# Antibody substitutions against a HicA family toxin

The target is a bacterial HicA family toxin from a type II toxin-antitoxin system. Its binding site spans a set of strands, adjoining loops and neighbouring helices.

Target sequence: MTKLPRLKGQELIAALRKAGFEVLRVKGSHHFLQHPDGRRTVVPVHRGETIGPGLMGKILSDCEITPEELLKLL

Starting antibody Fv: VH: QVQLQQSGAELVKPGASVKLSCKASGYDITDLISQWVKQRPGQGLEWIGEIDLFIRIINYNQKFKGKATLTVDTSSSTAYMQLSSLTSEDSAVYYCANTKKSPEYWGQGTTLTVSS VL: DVVMTQTPLSLPVSLGDQASISCRSSQSVVYSFGRNAVHWYLQKPGQSPKLLIYKTSNRASGVPDRFSGSGSGTDFTLKISRVEAEDLGVYFCSQYYNYTSTFGGGTKLEIK

The two are predicted to dock like this:
């Protein structure tokens, strides 16, 4: 929690792409990402809004990325 | 308790199509990644493909593109695999299974026999 | 496509022996924070496969600690420290790479 950065959806997607995730499709605000090794998540992108800490935790869990690892991708 | 119940054995003629089913109970099928696996008698396992309703994708083993079509009916909690243009090479036991959600569950298998 | 090569094809043992099964992947996936993950299954006669080890070294729920997995890159190993009768059957490794899952050819663990 205290180490989680406040990111907008597009910033998180850019970080996840550095980790090898690909945007597969977009429907509404929902960006669907998958990694060639089978990890998958959904990132909402709302203009001007940061991702809340609960959703950030879920996305990082889906991606198996720690807050420390995420910071290295920024 | 999650269970995957597959449809019964099928005996079909070459050139026909068949639709195999895999009903999930005890779990929300939209939280499952439904995958399908082929096993010919005395042989290993071949992955056919998967359907993930959460991320809304379908991935196929290239070998089975055009042969297999995966769908899910969320109202009945049932995954389906249609196999087309059947040949004797399609005679096998077919398993459905979930993946990426622990614990992993497998159906009991459906035997398909393609015989003239 | 990935080819998973399992050795040996047949592994005769006595109860209480240690068993070691090897799985080699034709490709190594290198991603930032990525995982070279191999899964191991046991299929007993007349049964569906059952997950034993996921992501190389994690035991699935209910799997005894005599089962262990290890490896990295292209080379992965399943070990059984003391084989019991319930461990007999065919073992498969698998890997998910480039949106495709691939199984090894299997190793039959049987009493000599």
């Amino acid at each position: 929690m205290t180490k989680l950065p406040r990111l907008k959806g597009q910033e998180l997607i850019a970080a996840l792409r550095k980790a090898g995730f690909e945007v597969l499709r977009v429907k509404g605000s929902h960006h669907f990402l998958q990694h060639p090794d089978g990890r998958r998540t959904v990132v909402p992108v709302h203009r001007g809004e940061t991702i809340g800490p609960g959703l950030m935790g879920k996305i990082l869990s889906d991606c198996e990325i720690t807050p420390e690892e995420l910071l290295k991708l920024l | 308790q999650v269970q995957l119940q597959q449809s019964g054995a099928e005996l079909v003629k070459p050139g026909a199509s068949v639709k195999l089913s895999c009903k999930a109970s005890g779990y929300d099928i939209t939280d499952l990644i439904s995958q399908w696996v082929k096993q010919r008698p005395g042989q290993g396992l071949e992955w056919i493909g998967e359907i993930d309703l959460f991320i809304r994708i379908i991935n196929y083993n290239q070998k089975f593109k055009g042969k297999a079509t995966l769908t899910v009916d969320t109202s009945s909690s049932t995954a389906y695999m249609q196999l087309s243009s059947l040949t004797s090479e399609d005679s096998a036991v077919y398993y459905c299974a979930n993946t990426k959600k622990s614990p992993e569950y497998w159906g009991q298998g459906t035997t398909l026999t393609v015989s003239s | 496509d990935v080819v998973m090569t399992q050795t040996p094809l047949s592994l005769p043992v006595s109860l209480g022996d240690q068993a070691s099964i090897s799985c080699r992947s034709s490709q190594s996936v290198v991603y930032s924070f990525g995982r070279n993950a191999v899964h191991w299954y046991l299929q007993k006669p007349g049964q569906s496969p059952k997950l034993l080890i996921y992501k190389t070294s994690n035991r699935a729920s209910g799997v005894p600690d005599r089962f262990s997995g290890s490896g990295s890159g292209t080379d992965f190993t399943l070990k059984i420290s003391r084989v019991e009768a319930e461990d007999l059957g065919v073992y498969f490794c698998s890997q998910y790479y480039n949106y495709t899952s691939t199984f090894g050819g299997g190793t039959k663990l049987e009493i000599k």

HC and LC mark the antibody's heavy and light chains, each numbered sequentially rather than by an antibody scheme. Every structure and outcome here is a computed view of the interface, not a laboratory measurement.

In the starting design, the first baseline, HC Glu50 and Asp52 form salt bridges with target Arg40. CDR-L3 lies along target Gln34 to Gly38, and LC Lys55 pairs with target Glu64.

## HC I55E + LC Y96D

The predicted binding outcome for HC I55E + LC Y96D, compared with the baseline, is a large loss. HC Ile55 in CDR-H2 rests against target Phe32, Leu33, Arg40 and Thr41. LC Tyr96 in CDR-L3 covers target Asp37 and Gly38 and hydrogen-bonds to Arg40. The variant cannot be placed reliably. Burying carboxylates at these packed positions is probably costly, but their effects are not separated.

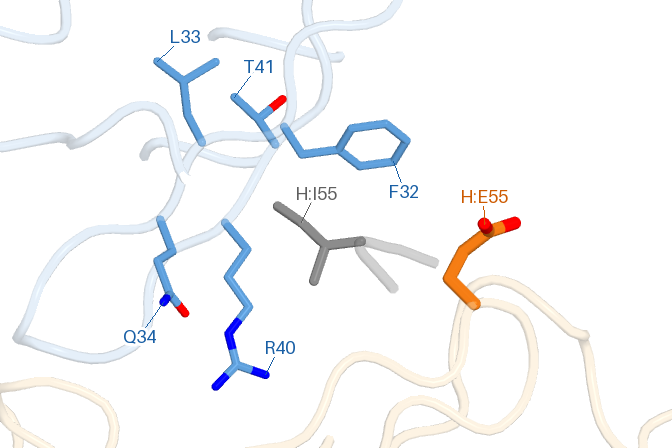
HC I55E, laid onto the earlier pose near target Phe32, Arg40 and Thr41, with the old side chain gray, the new one orange and target residues blue. These views use one predicted model apiece and draw its polar contacts as dashes; the description keeps to bonds found in a majority of the models.

## LC F33A

Under LC F33A, predicted affinity holds about level. LC Phe33 in CDR-L1 lies against target Glu69, Lys72 and Leu73, whereas alanine makes no lasting contact. The pose shifts: CDR-H2 loses some contacts, while HC Ile33 meets target Arg40 and HC Lys101 pairs with target Asp62. These gains may offset the missing ring. The baseline keeps phenylalanine.

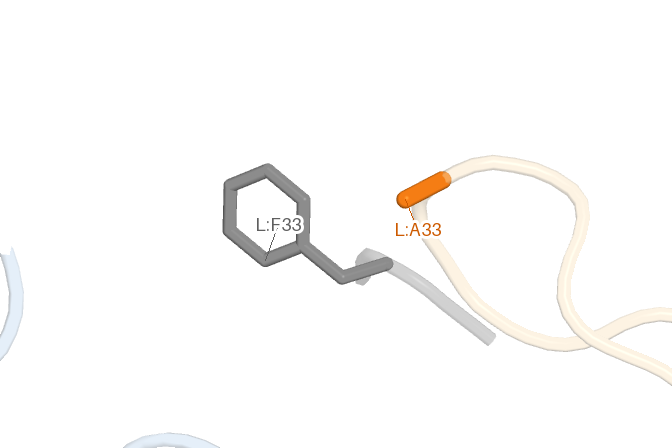
LC F33A, with the old binder laid onto the new pose and no target residue near enough to draw.

## HC R56W

When HC R56W is introduced, modelled binding is essentially unchanged. Either residue at this CDR-H2 position makes a backbone hydrogen bond with target Arg25. Tryptophan removes a positive charge near target Lys27, but packing against Arg25 goes too, as does that of HC Ile57 against target Arg40. The effects may cancel, and the substitution is not kept.

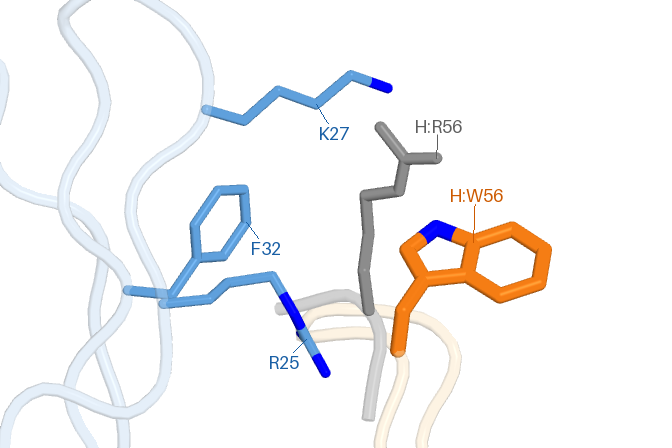
HC R56W beside target Arg25, Lys27 and Phe32.

## LC Y96D

For LC Y96D alone, the computed binding outcome is a loss. No dependable pose emerges, but aspartate would replace the ring covering target Asp37 and Gly38 with a charge likely to repel Asp37. The earlier pair fares worse still, suggesting that HC I55E adds its own penalty.

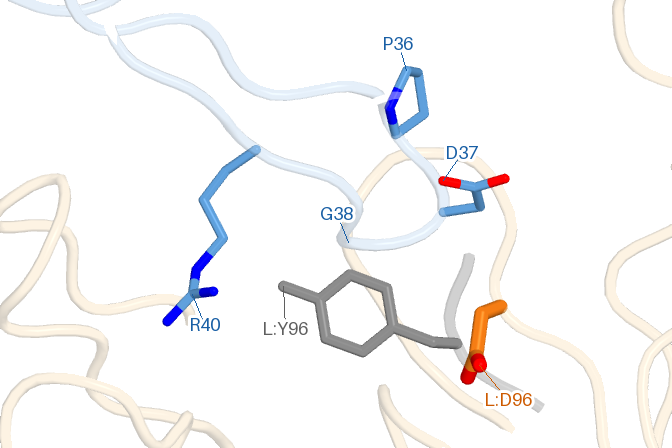
LC Y96D beside target Asp37, Gly38 and Arg40.

## LC Y31N + LC Y99V

Under LC Y31N + LC Y99V, predicted affinity drops sharply. LC Tyr31 in CDR-L1 and LC Tyr99 in CDR-L3 both lean on target His35 and Pro36. The latter also contacts target Gln34 and hydrogen-bonds to Glu22 and the Pro36 backbone. Smaller side chains may leave this stretch uncovered, although the new pose is uncertain and neither substitution is isolated.

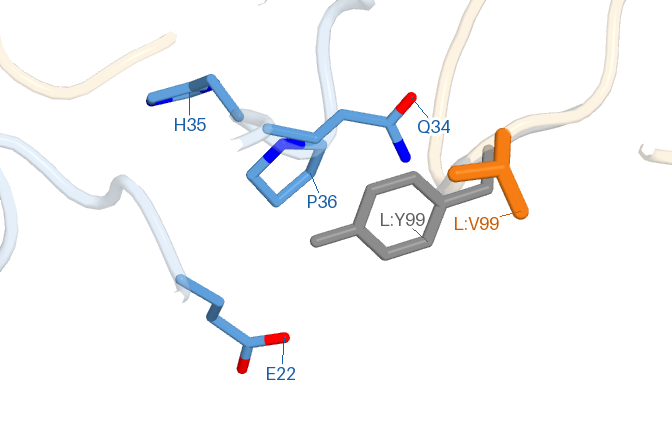
LC Y99V near target Glu22, Gln34, His35 and Pro36.

## LC F33Y + LC Y99H

When LC F33Y + LC Y99H enters the baseline, binding is predicted to weaken. LC position 33 adds a hydroxyl to the ring facing target Glu69 and Leu73. Histidine at LC position 99 may be too short to reach target Glu22 as tyrosine does. Without a trustworthy pose, either could be responsible.

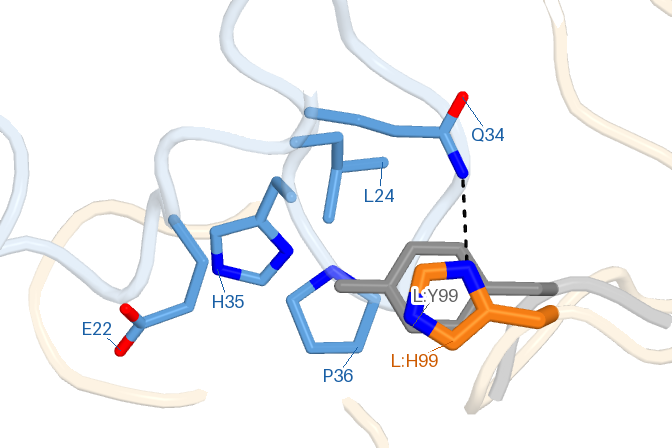
LC Y99H near target Glu22, Gln34 and Pro36.

## LC A37R

The predicted binding outcome for LC A37R is a gain, and this design becomes the baseline. LC Ala37 in CDR-L1 has no stable target contact. Arginine reaches target Asp37 and Arg39 and forms a salt bridge with Glu64. LC Tyr31 also gains contact with target Asp37, and LC Arg35 with target Arg39.

A long cationic side chain seems to suit this partly acidic patch, enough to outweigh the like charge of target Arg39 and a lost backbone hydrogen bond between HC Arg56 and target Arg25.

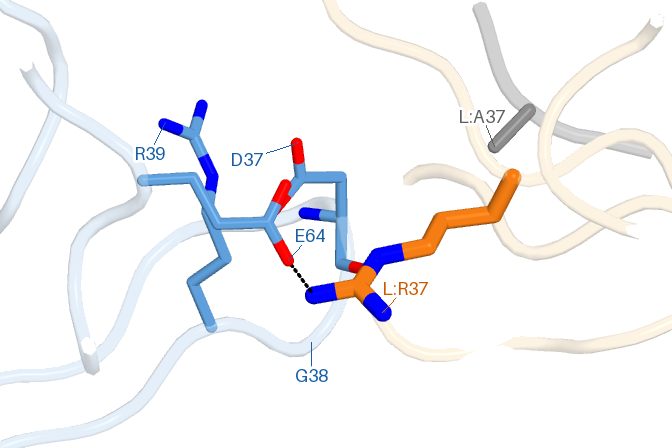
LC A37R among target Asp37, Arg39 and Glu64.

## LC Y97L

Under LC Y97L, computed affinity stays about the same. Tyrosine and leucine at this CDR-L3 position both merely graze target Pro36, so there is probably little to gain or lose. Tyrosine stays.

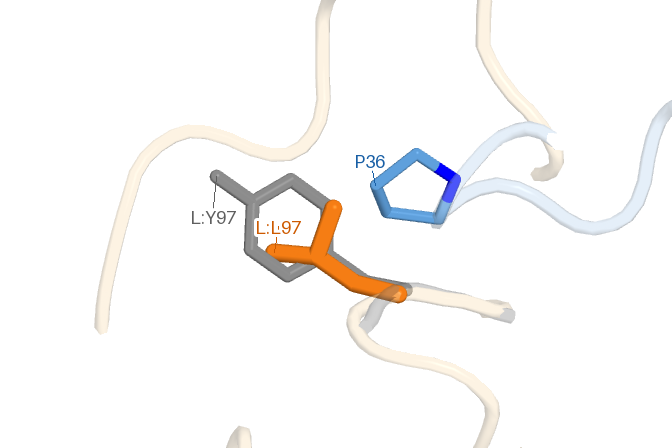
LC Y97L next to target Pro36.

## HC K100S + LC K55Y

When HC K100S + LC K55Y is introduced, modelled binding is greatly weakened. Neither lysine nor serine at HC position 100, in CDR-H3, holds a target contact. In CDR-L2, LC Tyr55 only brushes target Glu64, where lysine forms a salt bridge. CDR-H2 also loses packing against target Arg40 and Val42, despite new contacts from HC Ile33 and LC Phe33. The missing salt bridge is a plausible cause, but the pair does not isolate it.

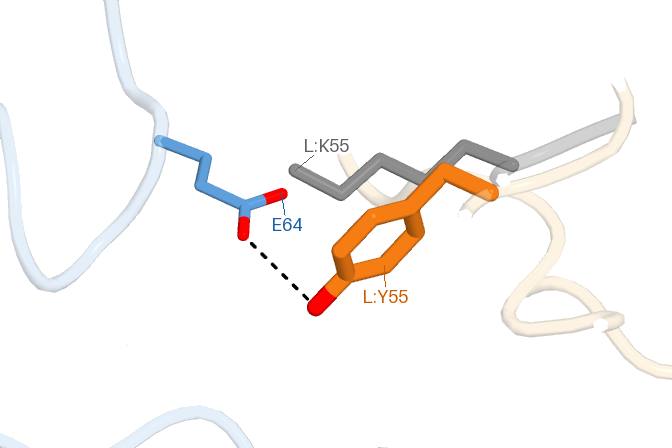
LC K55Y next to target Glu64.

## LC Y96M

Against the baseline, the expected binding outcome for LC Y96M is a wash. Methionine still covers target Asp37 and Gly38 but gives up the hydrogen bond to Arg40, while LC Arg37 gains a salt bridge with target Asp37. Taken with the aspartate result, this suggests that uncharged bulk matters more here than the hydroxyl. The baseline is unchanged.

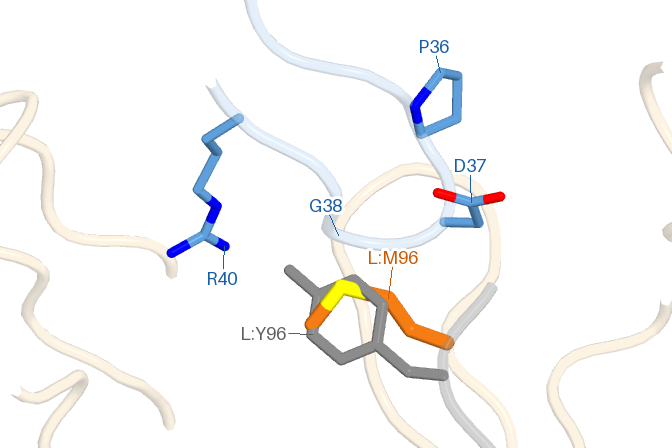
LC Y96M beside target Asp37, Gly38 and Arg40.

## LC Y99R

Under LC Y99R, predicted affinity moves downward. Arginine forms a salt bridge with target Glu22, hydrogen-bonds to Gln34 and preserves the Pro36 contacts. However, tyrosine's packing against target Gln34 and His35 disappears, as does the salt bridge between HC Glu50 and target Arg40. An attractive local charge pair apparently fails to repay these losses.

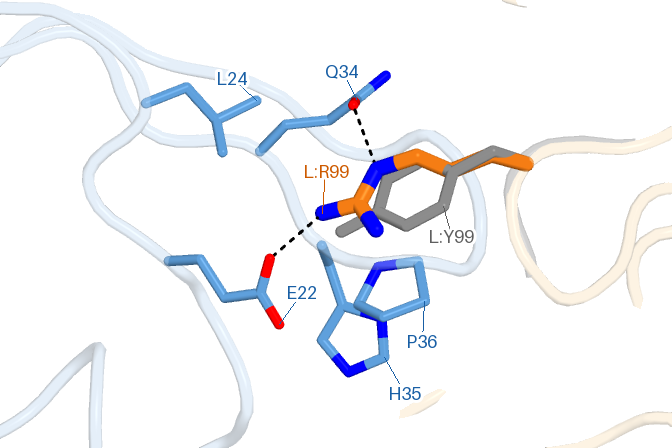
LC Y99R near target Glu22, Gln34, His35 and Pro36.

## LC Y31H + LC R37Y

When LC Y31H + LC R37Y is introduced, computed binding weakens. LC His31 keeps contact with target His35 but loses Pro36 and Asp37. LC Tyr37 lies against target Glu64 and hydrogen-bonds to it, replacing the salt bridge. LC Arg35 also loses its pairing with target Glu69. Reduced packing and weaker charge pairing could each contribute.

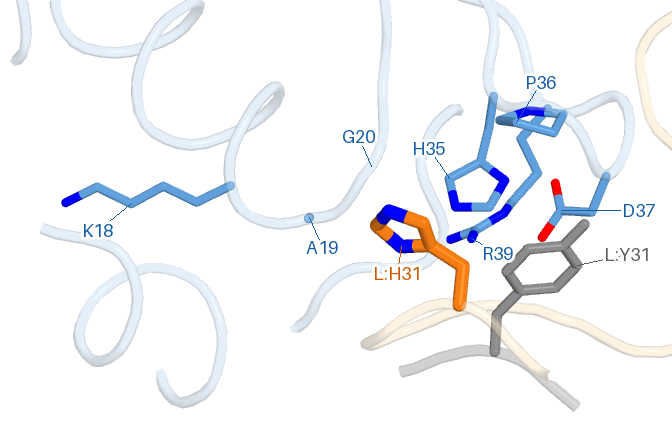
LC Y31H near target His35, Pro36 and Asp37.

## HC I55R + LC Y99L

The modelled binding outcome for HC I55R + LC Y99L is a large loss. HC Arg55 would put a positive charge where isoleucine nestles against target Phe32 and Arg40. LC Leu99 lacks tyrosine's ring and the hydroxyl that can bond to target Glu22. Both look unfavourable, but the pose is too uncertain to show what happens.

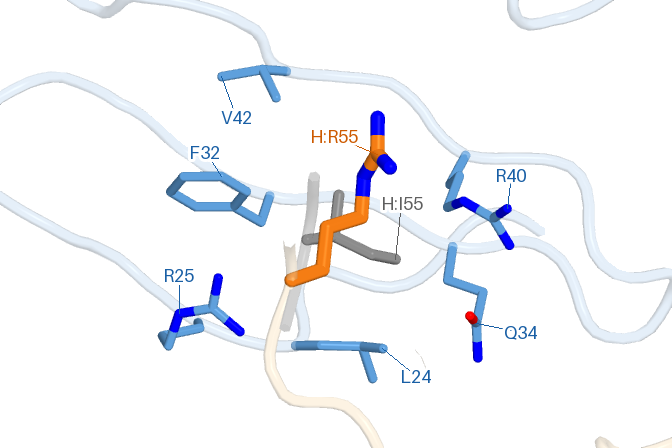
HC I55R among target Arg25, Phe32 and Arg40.

## LC R37Y

Under LC R37Y alone, expected affinity falls. Tyrosine hydrogen-bonds to target Glu64 but loses arginine's salt bridge and its packing against Asp37 and Arg39. This substitution is therefore enough for a loss without LC Y31H. Arginine outperforms both alanine and tyrosine here, probably by combining reach with charge.

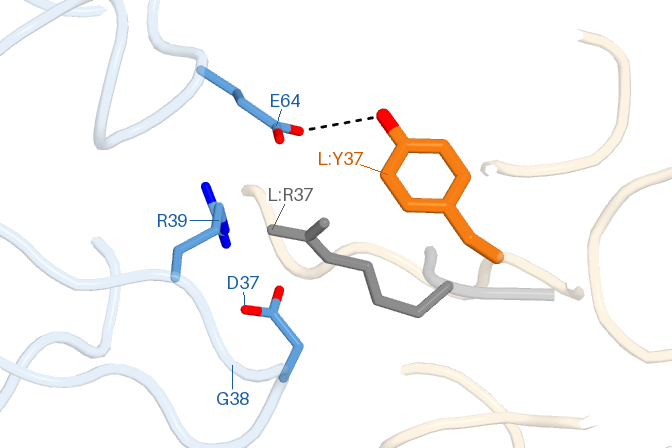
LC R37Y among target Asp37, Arg39 and Glu64.

## HC K100Y + LC Y31D

When HC K100Y + LC Y31D is introduced, predicted binding is greatly improved, and both substitutions join the baseline. HC Tyr100 hydrogen-bonds to the backbone of target Gly38, where lysine has no lasting contact. LC Asp31 gives up tyrosine's packing against target His35 to Asp37 and only skims Asp37 and Arg39. Nearby, LC Arg37 gains a salt bridge with target Asp37, and LC Tyr97 settles against target Pro36.

The new tyrosine may anchor CDR-H3, and the aspartate may ease the crowding of positive charge around target Arg39. Neither is tested alone, so the credit belongs to the pair.

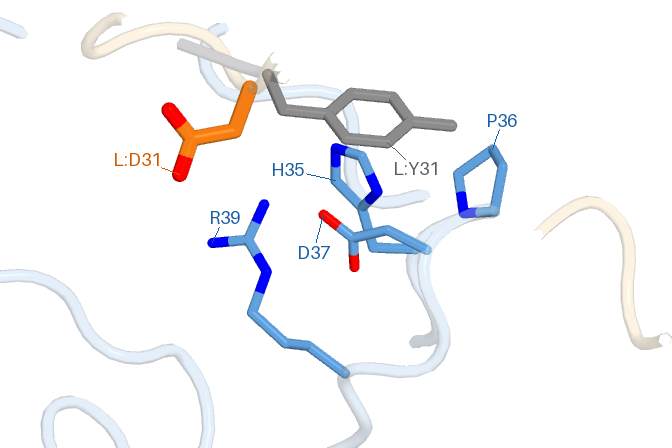
LC Y31D near target His35, Pro36, Asp37 and Arg39.

## HC K100Y + LC Y31D + LC A37R

The best design overall carries these three substitutions. It is predicted to bind far better than the start, with a confidently modelled interface.

Final sequence: VH: QVQLQQSGAELVKPGASVKLSCKASGYDITDLISQWVKQRPGQGLEWIGEIDLFIRIINYNQKFKGKATLTVDTSSSTAYMQLSSLTSEDSAVYYCANTYKSPEYWGQGTTLTVSS VL: DVVMTQTPLSLPVSLGDQASISCRSSQSVVDSFGRNRVHWYLQKPGQSPKLLIYKTSNRASGVPDRFSGSGSGTDFTLKISRVEAEDLGVYFCSQYYNYTSTFGGGTKLEIK

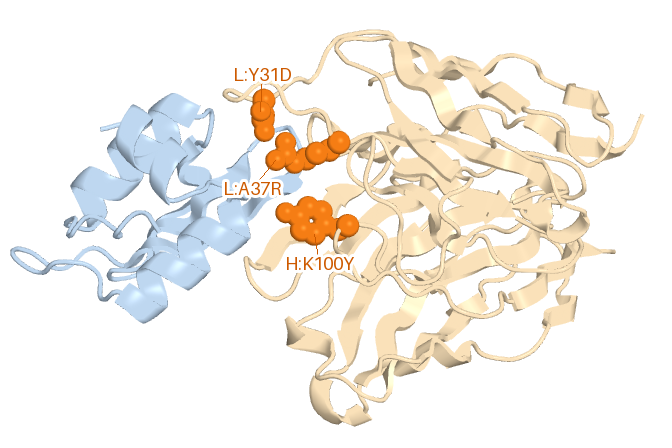
The final complex, with the target pale blue, the binder pale orange and the side chains of HC K100Y + LC Y31D + LC A37R as orange spheres.

## What this target wants from a binder

Around target Arg40 and Phe32, the predictions favour acidic side chains at HC 50 and 52, with hydrophobic packing from HC 54, 55 and 57. Of these, only position 55 is varied, so the rest are supported by contacts alone.

At target Asp37 and Glu64, they favour long positive side chains: arginine at LC 37 and, less certainly, lysine at LC 55. Along target Gln34 to Gly38, they favour tyrosine at LC 99 and uncharged bulk, either tyrosine or methionine, at LC 96. HC Tyr100 and LC Asp31 are favoured together.

LC F33A, HC R56W and LC Y97L each leave predicted affinity about level, suggesting room for variation at those positions. The predictions argue against aspartate at LC 96, tyrosine at LC 37 and arginine at LC 99. On evidence from paired substitutions only, they also discourage charge at HC 55, smaller residues at LC 99 and removal of the LC Lys55 salt bridge.